Target, a phage tail assembly protein from Fretibacterium (possibly a single domain of it): MQIKLSHPVVSDGTELRVLNLRRPKVRDVLLAAKIGGTDEEKEIRVLANLCEVAPDVVEELDMADYKKLQDGYRSFFEEDGRA

Starting binder, a nanobody (VHH) of 120 residues: QVQLQESGGGLVQAGGSLRLSCAASGSNISFYDFGWYRQAPGKEREQVAGITSGGITKYADSVKGRFTISRDNDTVYLQMNSLKPEDTAVYYCAATTLLELVLFGKYKYWGQGTQVTVSS

The site lay on the target's helices. It offered nonpolar and aromatic side chains, such as Val29, Val46, Tyr66, Tyr73 and Phe77, among polar and charged ones, such as Asp39, Glu40, Lys42, Glu43, Gln70, Arg74 and Glu78. All structures and binding outcomes here were computed, and none was measured. Each variant was made from the best design so far, called the parent, and every replacement was in the binder. Numbering is sequential along each chain and follows no antibody scheme.

The first variant changed Phe34 to Val in CDR1. The starting design could not be placed reliably on the target, so Phe34 had no contacts to describe. The predicted effect was positive, and this variant became the parent. The binder now took up a defined position, although Val34 made no consistent contact with the target. The benefit was presumably indirect, perhaps because a smaller side chain let the binding loops settle differently.

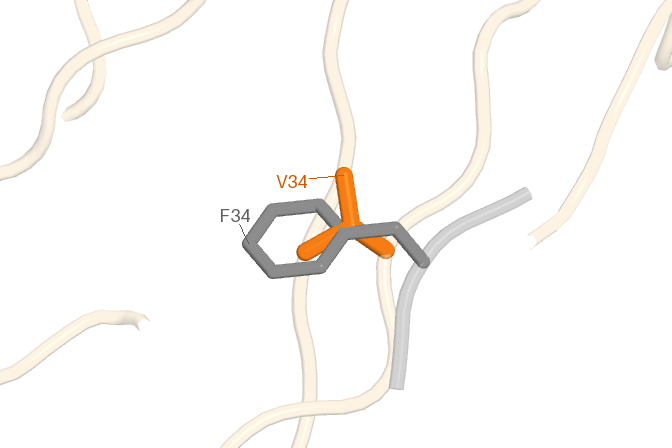
Phe34 to Val, with the old side chain in gray and the new one in orange; target residues, blue in the close-ups, are too distant to be drawn here. The close-ups each come from a single predicted structure, whose polar contacts are dashed; the text goes by what most predictions agree on, which may be fewer bonds.

Next came Asp33 to Ser, also in CDR1, where the aspartate formed a salt bridge with the target's Arg74. The replacement was predicted to diminish binding and was set aside. No dependable model of the complex emerged. Serine is short and neutral, so losing the charge pairing was the likely cause.

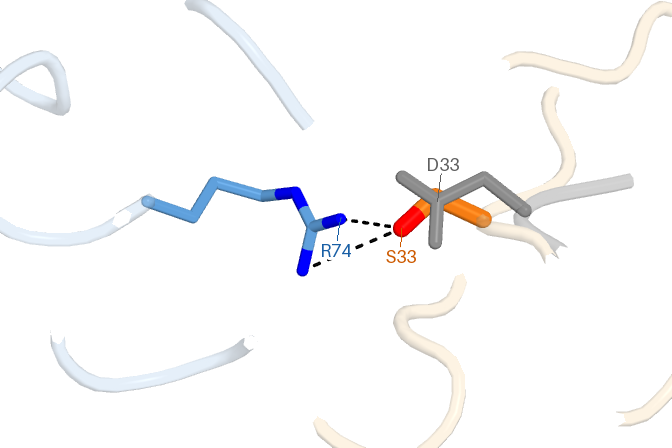
Asp33 to Ser, shown with the target's Arg74.

In CDR3, Glu100 to Ser replaced a residue that rested against the target's Asp39, with their negative charges close together. The predicted effect was negative, and the parent stayed. The variant had no well-defined position on the target. Removing a like charge might have been expected to help, but the glutamate apparently supplied something that outweighed any repulsion.

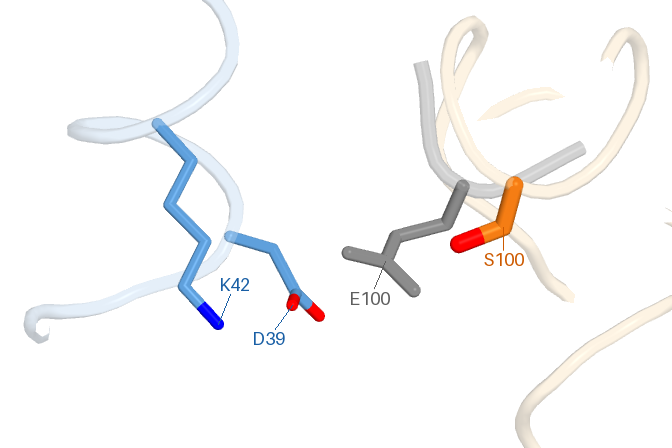
Glu100 to Ser, shown with the target's Asp39 and Lys42.

Ser53 to Tyr altered a CDR2 residue that hydrogen-bonded to the target's Gln70. This was predicted to diminish binding, so serine was retained. The binder could no longer be placed with confidence. Tyrosine also has a hydroxyl, but holds it beyond a bulky ring, which probably did not fit where serine had made its bond.

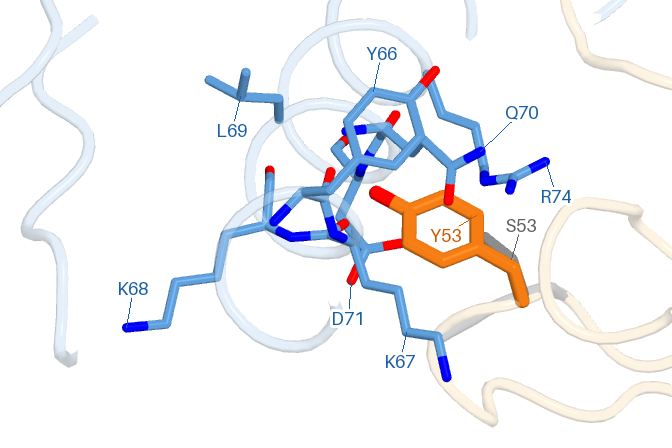
Ser53 to Tyr, overlaid on the parent's pose, with target residues including Lys67, Gln70 and Arg74.

Back in CDR1, Phe31 to Ile exchanged a ring that lay against the target's Glu40, Met63 and Tyr66, at a position whose backbone hydrogen-bonded to target Gln70. The replacement was predicted to boost binding and was carried forward. Ile31 kept these contacts except the one with Met63. The contacts alone did not explain the gain, though a compact, branched side chain may have fitted more comfortably.

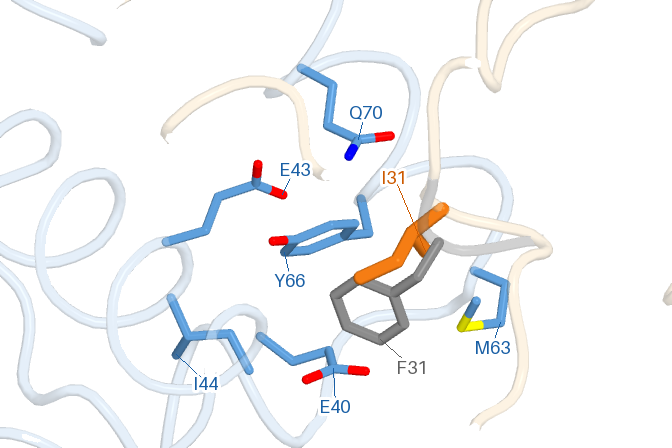
Phe31 to Ile, with target residues including Glu40, Met63, Tyr66 and Gln70.

Tyr109 to Trp, in CDR3, replaced a hydrogen-bonding partner of the target's Asp39. Its predicted effect was negative, and it was dropped. Trp109 only grazed Asp39. The binder's Leu98 and Leu99 lost their backbone hydrogen bonds to target Glu43, although Leu98 now packed against it, and the binder's Ile31 lost contact with target Glu40. A larger ring without the hydroxyl seems to have disturbed the interface well beyond its own position.

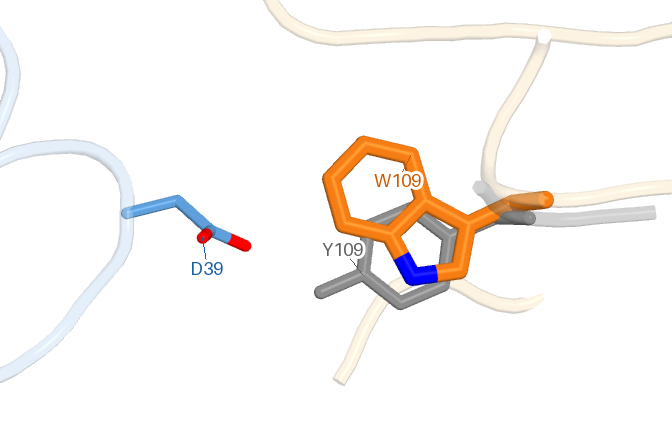
Tyr109 to Trp, shown with the target's Asp39.

Glu100 to Gly returned to the CDR3 glutamate, which still leaned on the target's like-charged Asp39. The change was predicted to diminish binding, leaving the parent in place. Gly100 had no lasting contact with the target. Removing the side chain gave up its packing and may also have made the loop more flexible.

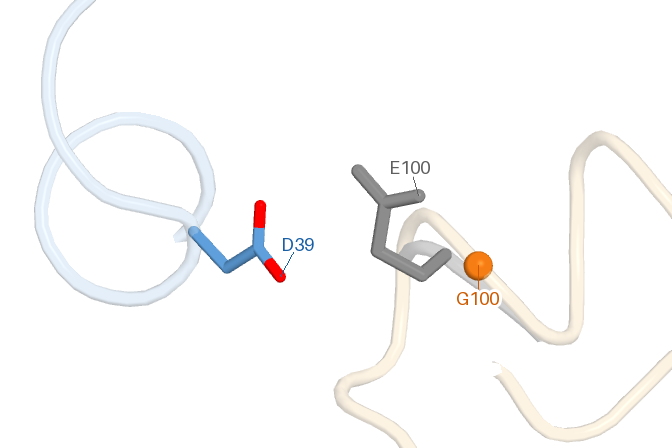
Glu100 to Gly, shown with the target's Asp39.

One variant combined Tyr32 to Asp in CDR1 with Leu103 to Asp in CDR3. Tyr32 had both packed against and hydrogen-bonded to the target's Glu40, while Leu103 touched the target's Val29. The predicted effect was strongly negative, and neither replacement was kept. No reliable complex was obtained. One aspartate would have faced another acid and the other a nonpolar side chain, so either or both could have been responsible.

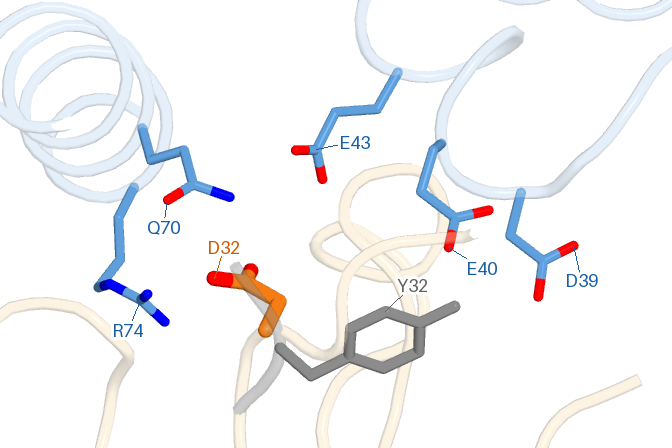
Tyr32 to Asp, overlaid on the parent's pose, with target residues including Asp39, Glu40 and Glu43.

Ser30 to Tyr in CDR1 was paired with Leu99 to Lys in CDR3. Ser30 only brushed the target's Met63 and Lys67. Leu99 sat among the target's Val29, Lys42, Glu43 and Val46, with a backbone hydrogen bond to Glu43. Together the replacements were predicted to diminish binding greatly, and both were discarded. The binder's placement became uncertain. A lysine between valines and beside another lysine was a plausible cause, but the added bulk at position 30 could not be ruled out.

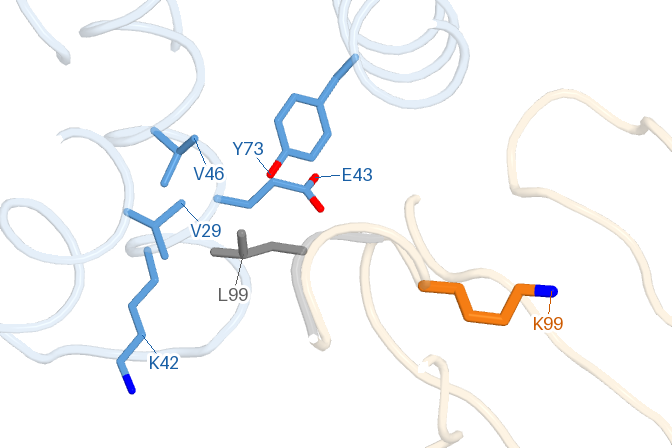
Leu99 to Lys, overlaid on the parent's pose, with the target's Val29, Lys42, Glu43, Val46 and Tyr73.

Ile31 to Thr revisited the CDR1 residue that packed against the target's Glu40 and Tyr66 and bonded through its backbone to Gln70. The predicted effect was negative, so isoleucine remained. Thr31 preserved the backbone bond and the Tyr66 contact but no longer packed on Glu40. With both phenylalanine and threonine faring worse than isoleucine, the position appeared to suit a nonpolar side chain of intermediate size.

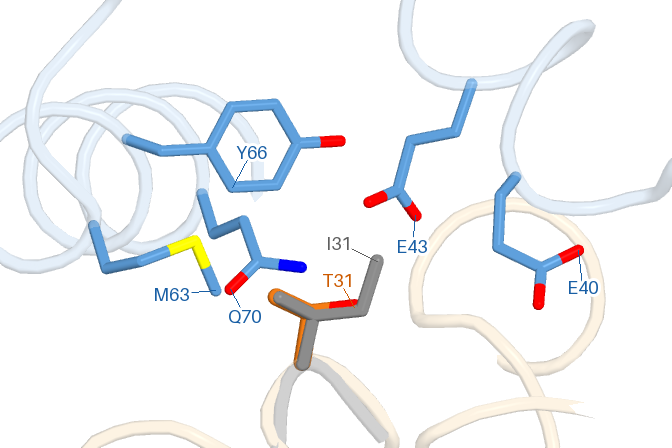
Ile31 to Thr, with target residues including Glu40, Tyr66 and Gln70.

Within CDR3, Leu103 to Tyr was made together with Tyr109 to Arg. The leucine had rested on the target's Val29, and the tyrosine had hydrogen-bonded to the target's Asp39. This pair had a large negative predicted effect and was not adopted. The variant found no convincing position on the target. Arginine might have looked a natural partner for Asp39, but its effect could not be separated from that of the larger ring at position 103.

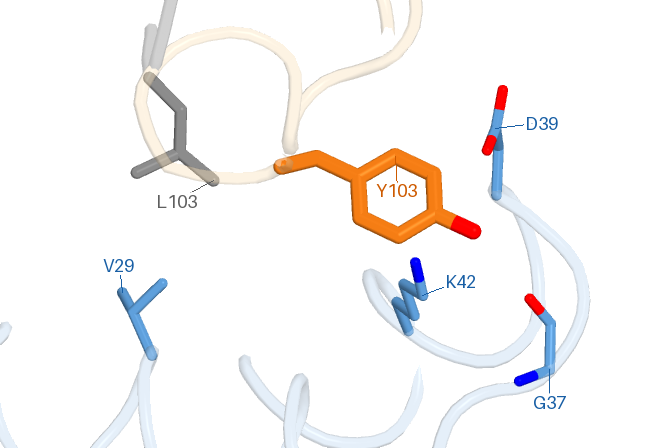
Leu103 to Tyr, overlaid on the parent's pose, with the target's Val29, Gly37, Asp39 and Lys42.

Leu99 to Val shortened the CDR3 side chain that contacted the target's Val29, Lys42, Glu43 and Val46. It was predicted to boost binding, and the variant became the parent. Val99 kept the backbone hydrogen bond to target Glu43 and packed against Glu43, Val46 and Tyr73. Nearby, the binder's Val102 gained contact with target Val29, and its Leu103 with target Ala32 and Ala33. The smaller residue probably let the rest of the loop lie closer to this nonpolar surface.

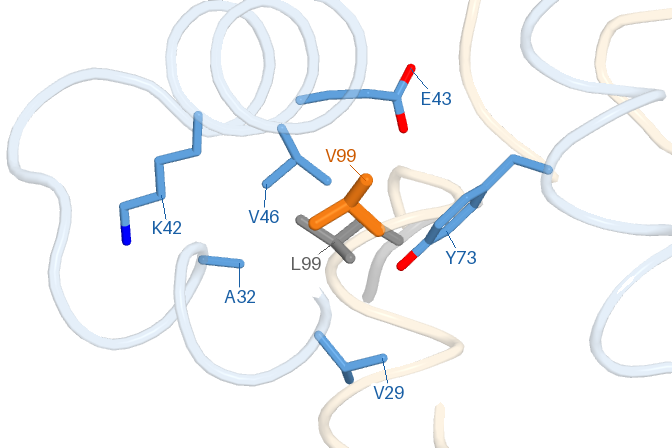
Leu99 to Val, with target residues including Val29, Glu43, Val46 and Tyr73.

Further along CDR3, Val102 to Ile enlarged a residue lying against the target's Val29, Tyr73 and Phe77. The predicted effect was positive, and the replacement was kept. Ile102 touched the same residues, while the binder's Ser27 lost a hydrogen bond to target Glu40. The extra carbon may have filled the hydrophobic patch more completely.

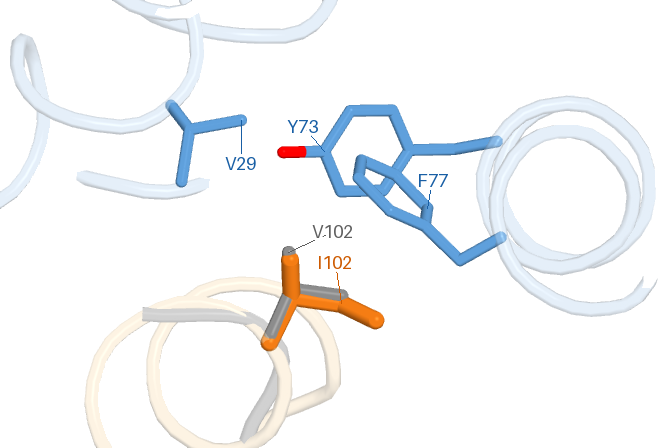
Val102 to Ile, shown with the target's Val29, Tyr73 and Phe77.

Glu100 to Gln removed the charge, while keeping the size, of the residue packed beside the target's Asp39. It was predicted to diminish binding sharply and was rejected. Gln100 hardly reached Asp39. The binder's Ser27 regained its bond to target Glu40, but Ile102 parted from target Val29, and Leu103 from target Leu30 and Ala32. Since serine, glycine and glutamine all did worse, the charge itself probably mattered. Attraction to the target's nearby Lys42 was one possibility, although no such salt bridge was seen.

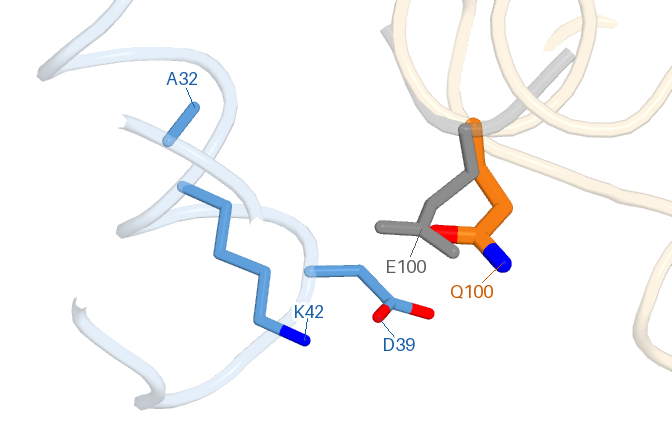
Glu100 to Gln, shown with the target's Ala32, Asp39 and Lys42.

Tyr109 to Leu put an aliphatic side chain in place of the tyrosine that hydrogen-bonded to the target's Asp39. The predicted effect was strongly negative, and tyrosine stayed. Leu109 made no persistent target contact, and again the binder's Ile102 lost target Val29 while Leu103 lost target Leu30 and Ala32. Taken with the tryptophan result, this suggested that the tyrosine's hydrogen bond helped to seat CDR3 as a whole.

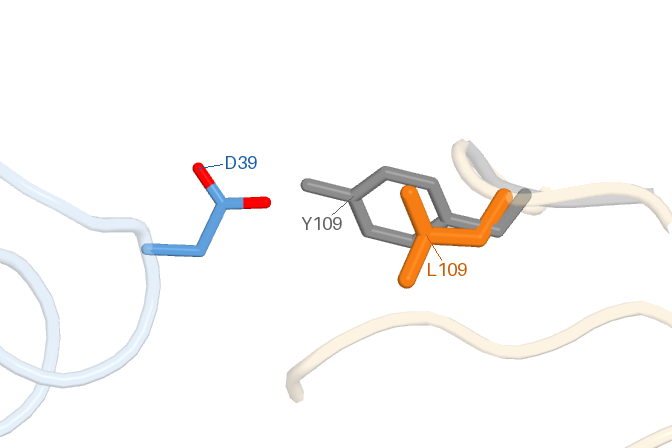
Tyr109 to Leu, shown with the target's Asp39.

At the adjacent CDR3 position, Lys108 to Asn replaced a residue that lay against the target's Asp39 and formed a salt bridge with it. Binding was predicted to diminish greatly, so the parent was unchanged. Asn108 did hydrogen-bond to Asp39, yet the binder's Ile102 and Leu103 lost the same packing as in the preceding variant. A short, neutral side chain was apparently a poor substitute for lysine's reach and charge.

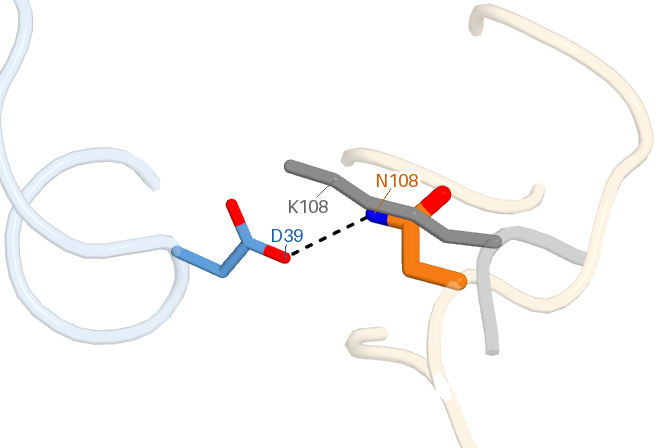
Lys108 to Asn, shown with the target's Asp39.

Ser30 to Gly removed a CDR1 side chain in glancing contact with the target's Met63 and Lys67. The predicted effect was roughly neutral, and the parent kept its serine. Gly30 lightly touched only Lys67, and the serine side chain seemed to have contributed little.

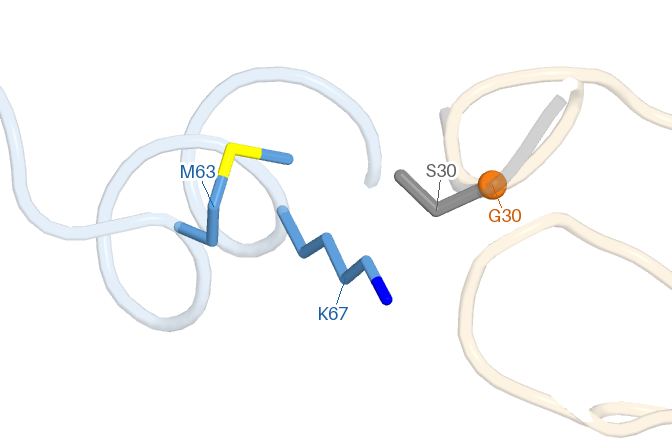
Ser30 to Gly, shown with the target's Met63 and Lys67.

Ile56 to Arg in CDR2 came together with Thr96 to Val in CDR3. Neither original residue was in steady contact with the target. The pair was predicted to boost binding, and both passed into the parent. Arg56 formed a salt bridge with the target's Glu78, despite lying near the target's like-charged Arg74, and the binder's Ser30 gained a backbone hydrogen bond to target Lys67. Val96 made no consistent contact. The salt bridge was an appealing explanation, but an indirect contribution from valine remained possible because neither replacement was tried alone.

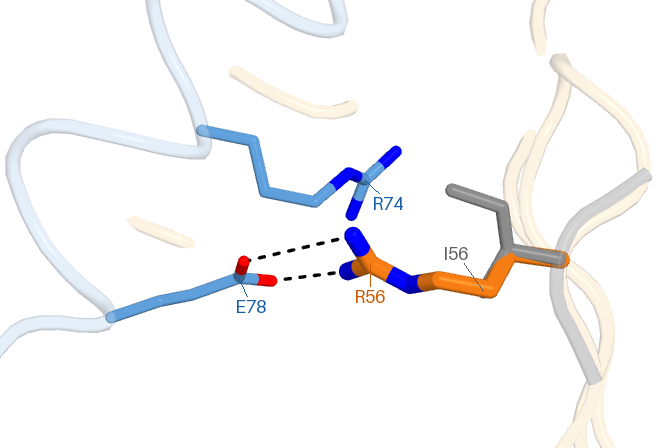
Ile56 to Arg, shown with the target's Arg74 and Glu78.

Lys108 to Leu exchanged the lysine that packed on and salt-bridged to the target's Asp39, and that now also lay close to the target's positively charged Lys42. The predicted effect was large and negative, and lysine was retained. The complex could not be modelled with confidence. As with asparagine, losing the charge pairing was the likely cost, and any relief from repulsion did not make up for it.

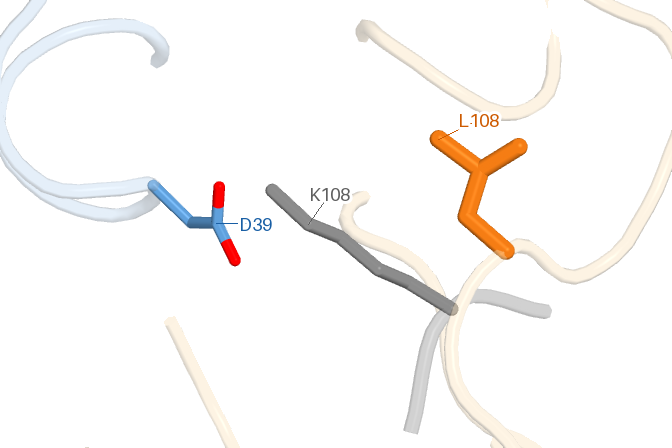
Lys108 to Leu, shown with the target's Asp39.

The best design overall carried Phe31 to Ile, Phe34 to Val, Ile56 to Arg, Thr96 to Val, Leu99 to Val and Val102 to Ile. It had a confidently modelled interface and was predicted to bind far better than the starting nanobody.

Its sequence: QVQLQESGGGLVQAGGSLRLSCAASGSNISIYDVGWYRQAPGKEREQVAGITSGGRTKYADSVKGRFTISRDNDTVYLQMNSLKPEDTAVYYCAAVTLVELILFGKYKYWGQGTQVTVSS

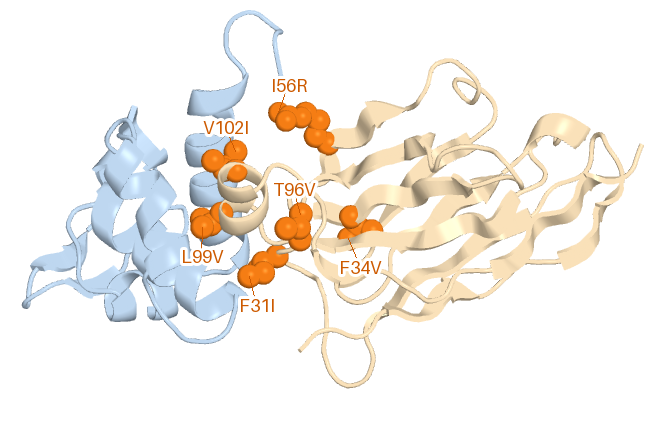
The whole final complex, with the target in pale blue, the binder in pale orange and the side chains that differ from the start as orange spheres.

Against this target, the predictions favored a CDR3 with carefully sized aliphatic side chains. The binder's Val99 met the target's Val46 and Tyr73, Ile102 met target Val29, Tyr73 and Phe77, and Leu103 met target Leu30, Ala32 and Ala33. The binder's Leu98 lay across target Gln70, Tyr73 and Arg74, while the backbone at positions 98 and 99 hydrogen-bonded to target Glu43. Around the target's Asp39, the preferred binder residues were a positive lysine at 108, a hydrogen-bonding tyrosine at 109 and, despite the like charge, a glutamate at 100.

In the other loops, the predictions favored a medium-sized nonpolar residue at 31 against target Tyr66, an acid at 33 for target Arg74, a small hydrogen-bonding residue at 53 for target Gln70, and valine over phenylalanine at 34. Support for the binder's Tyr32 beside target Glu40, for Arg56 beside target Glu78, and for Val96 and Leu103 in CDR3 rested on paired replacements and was less certain.

The predictions argued against removing the binder's partners for target Asp39 and Arg74, against adding bulk at position 53 and, more tentatively, against putting charges on the nonpolar face of CDR3. They also cautioned against neutralizing a residue merely because a like charge sat nearby, since every such replacement at positions 100 and 108 was predicted to diminish binding.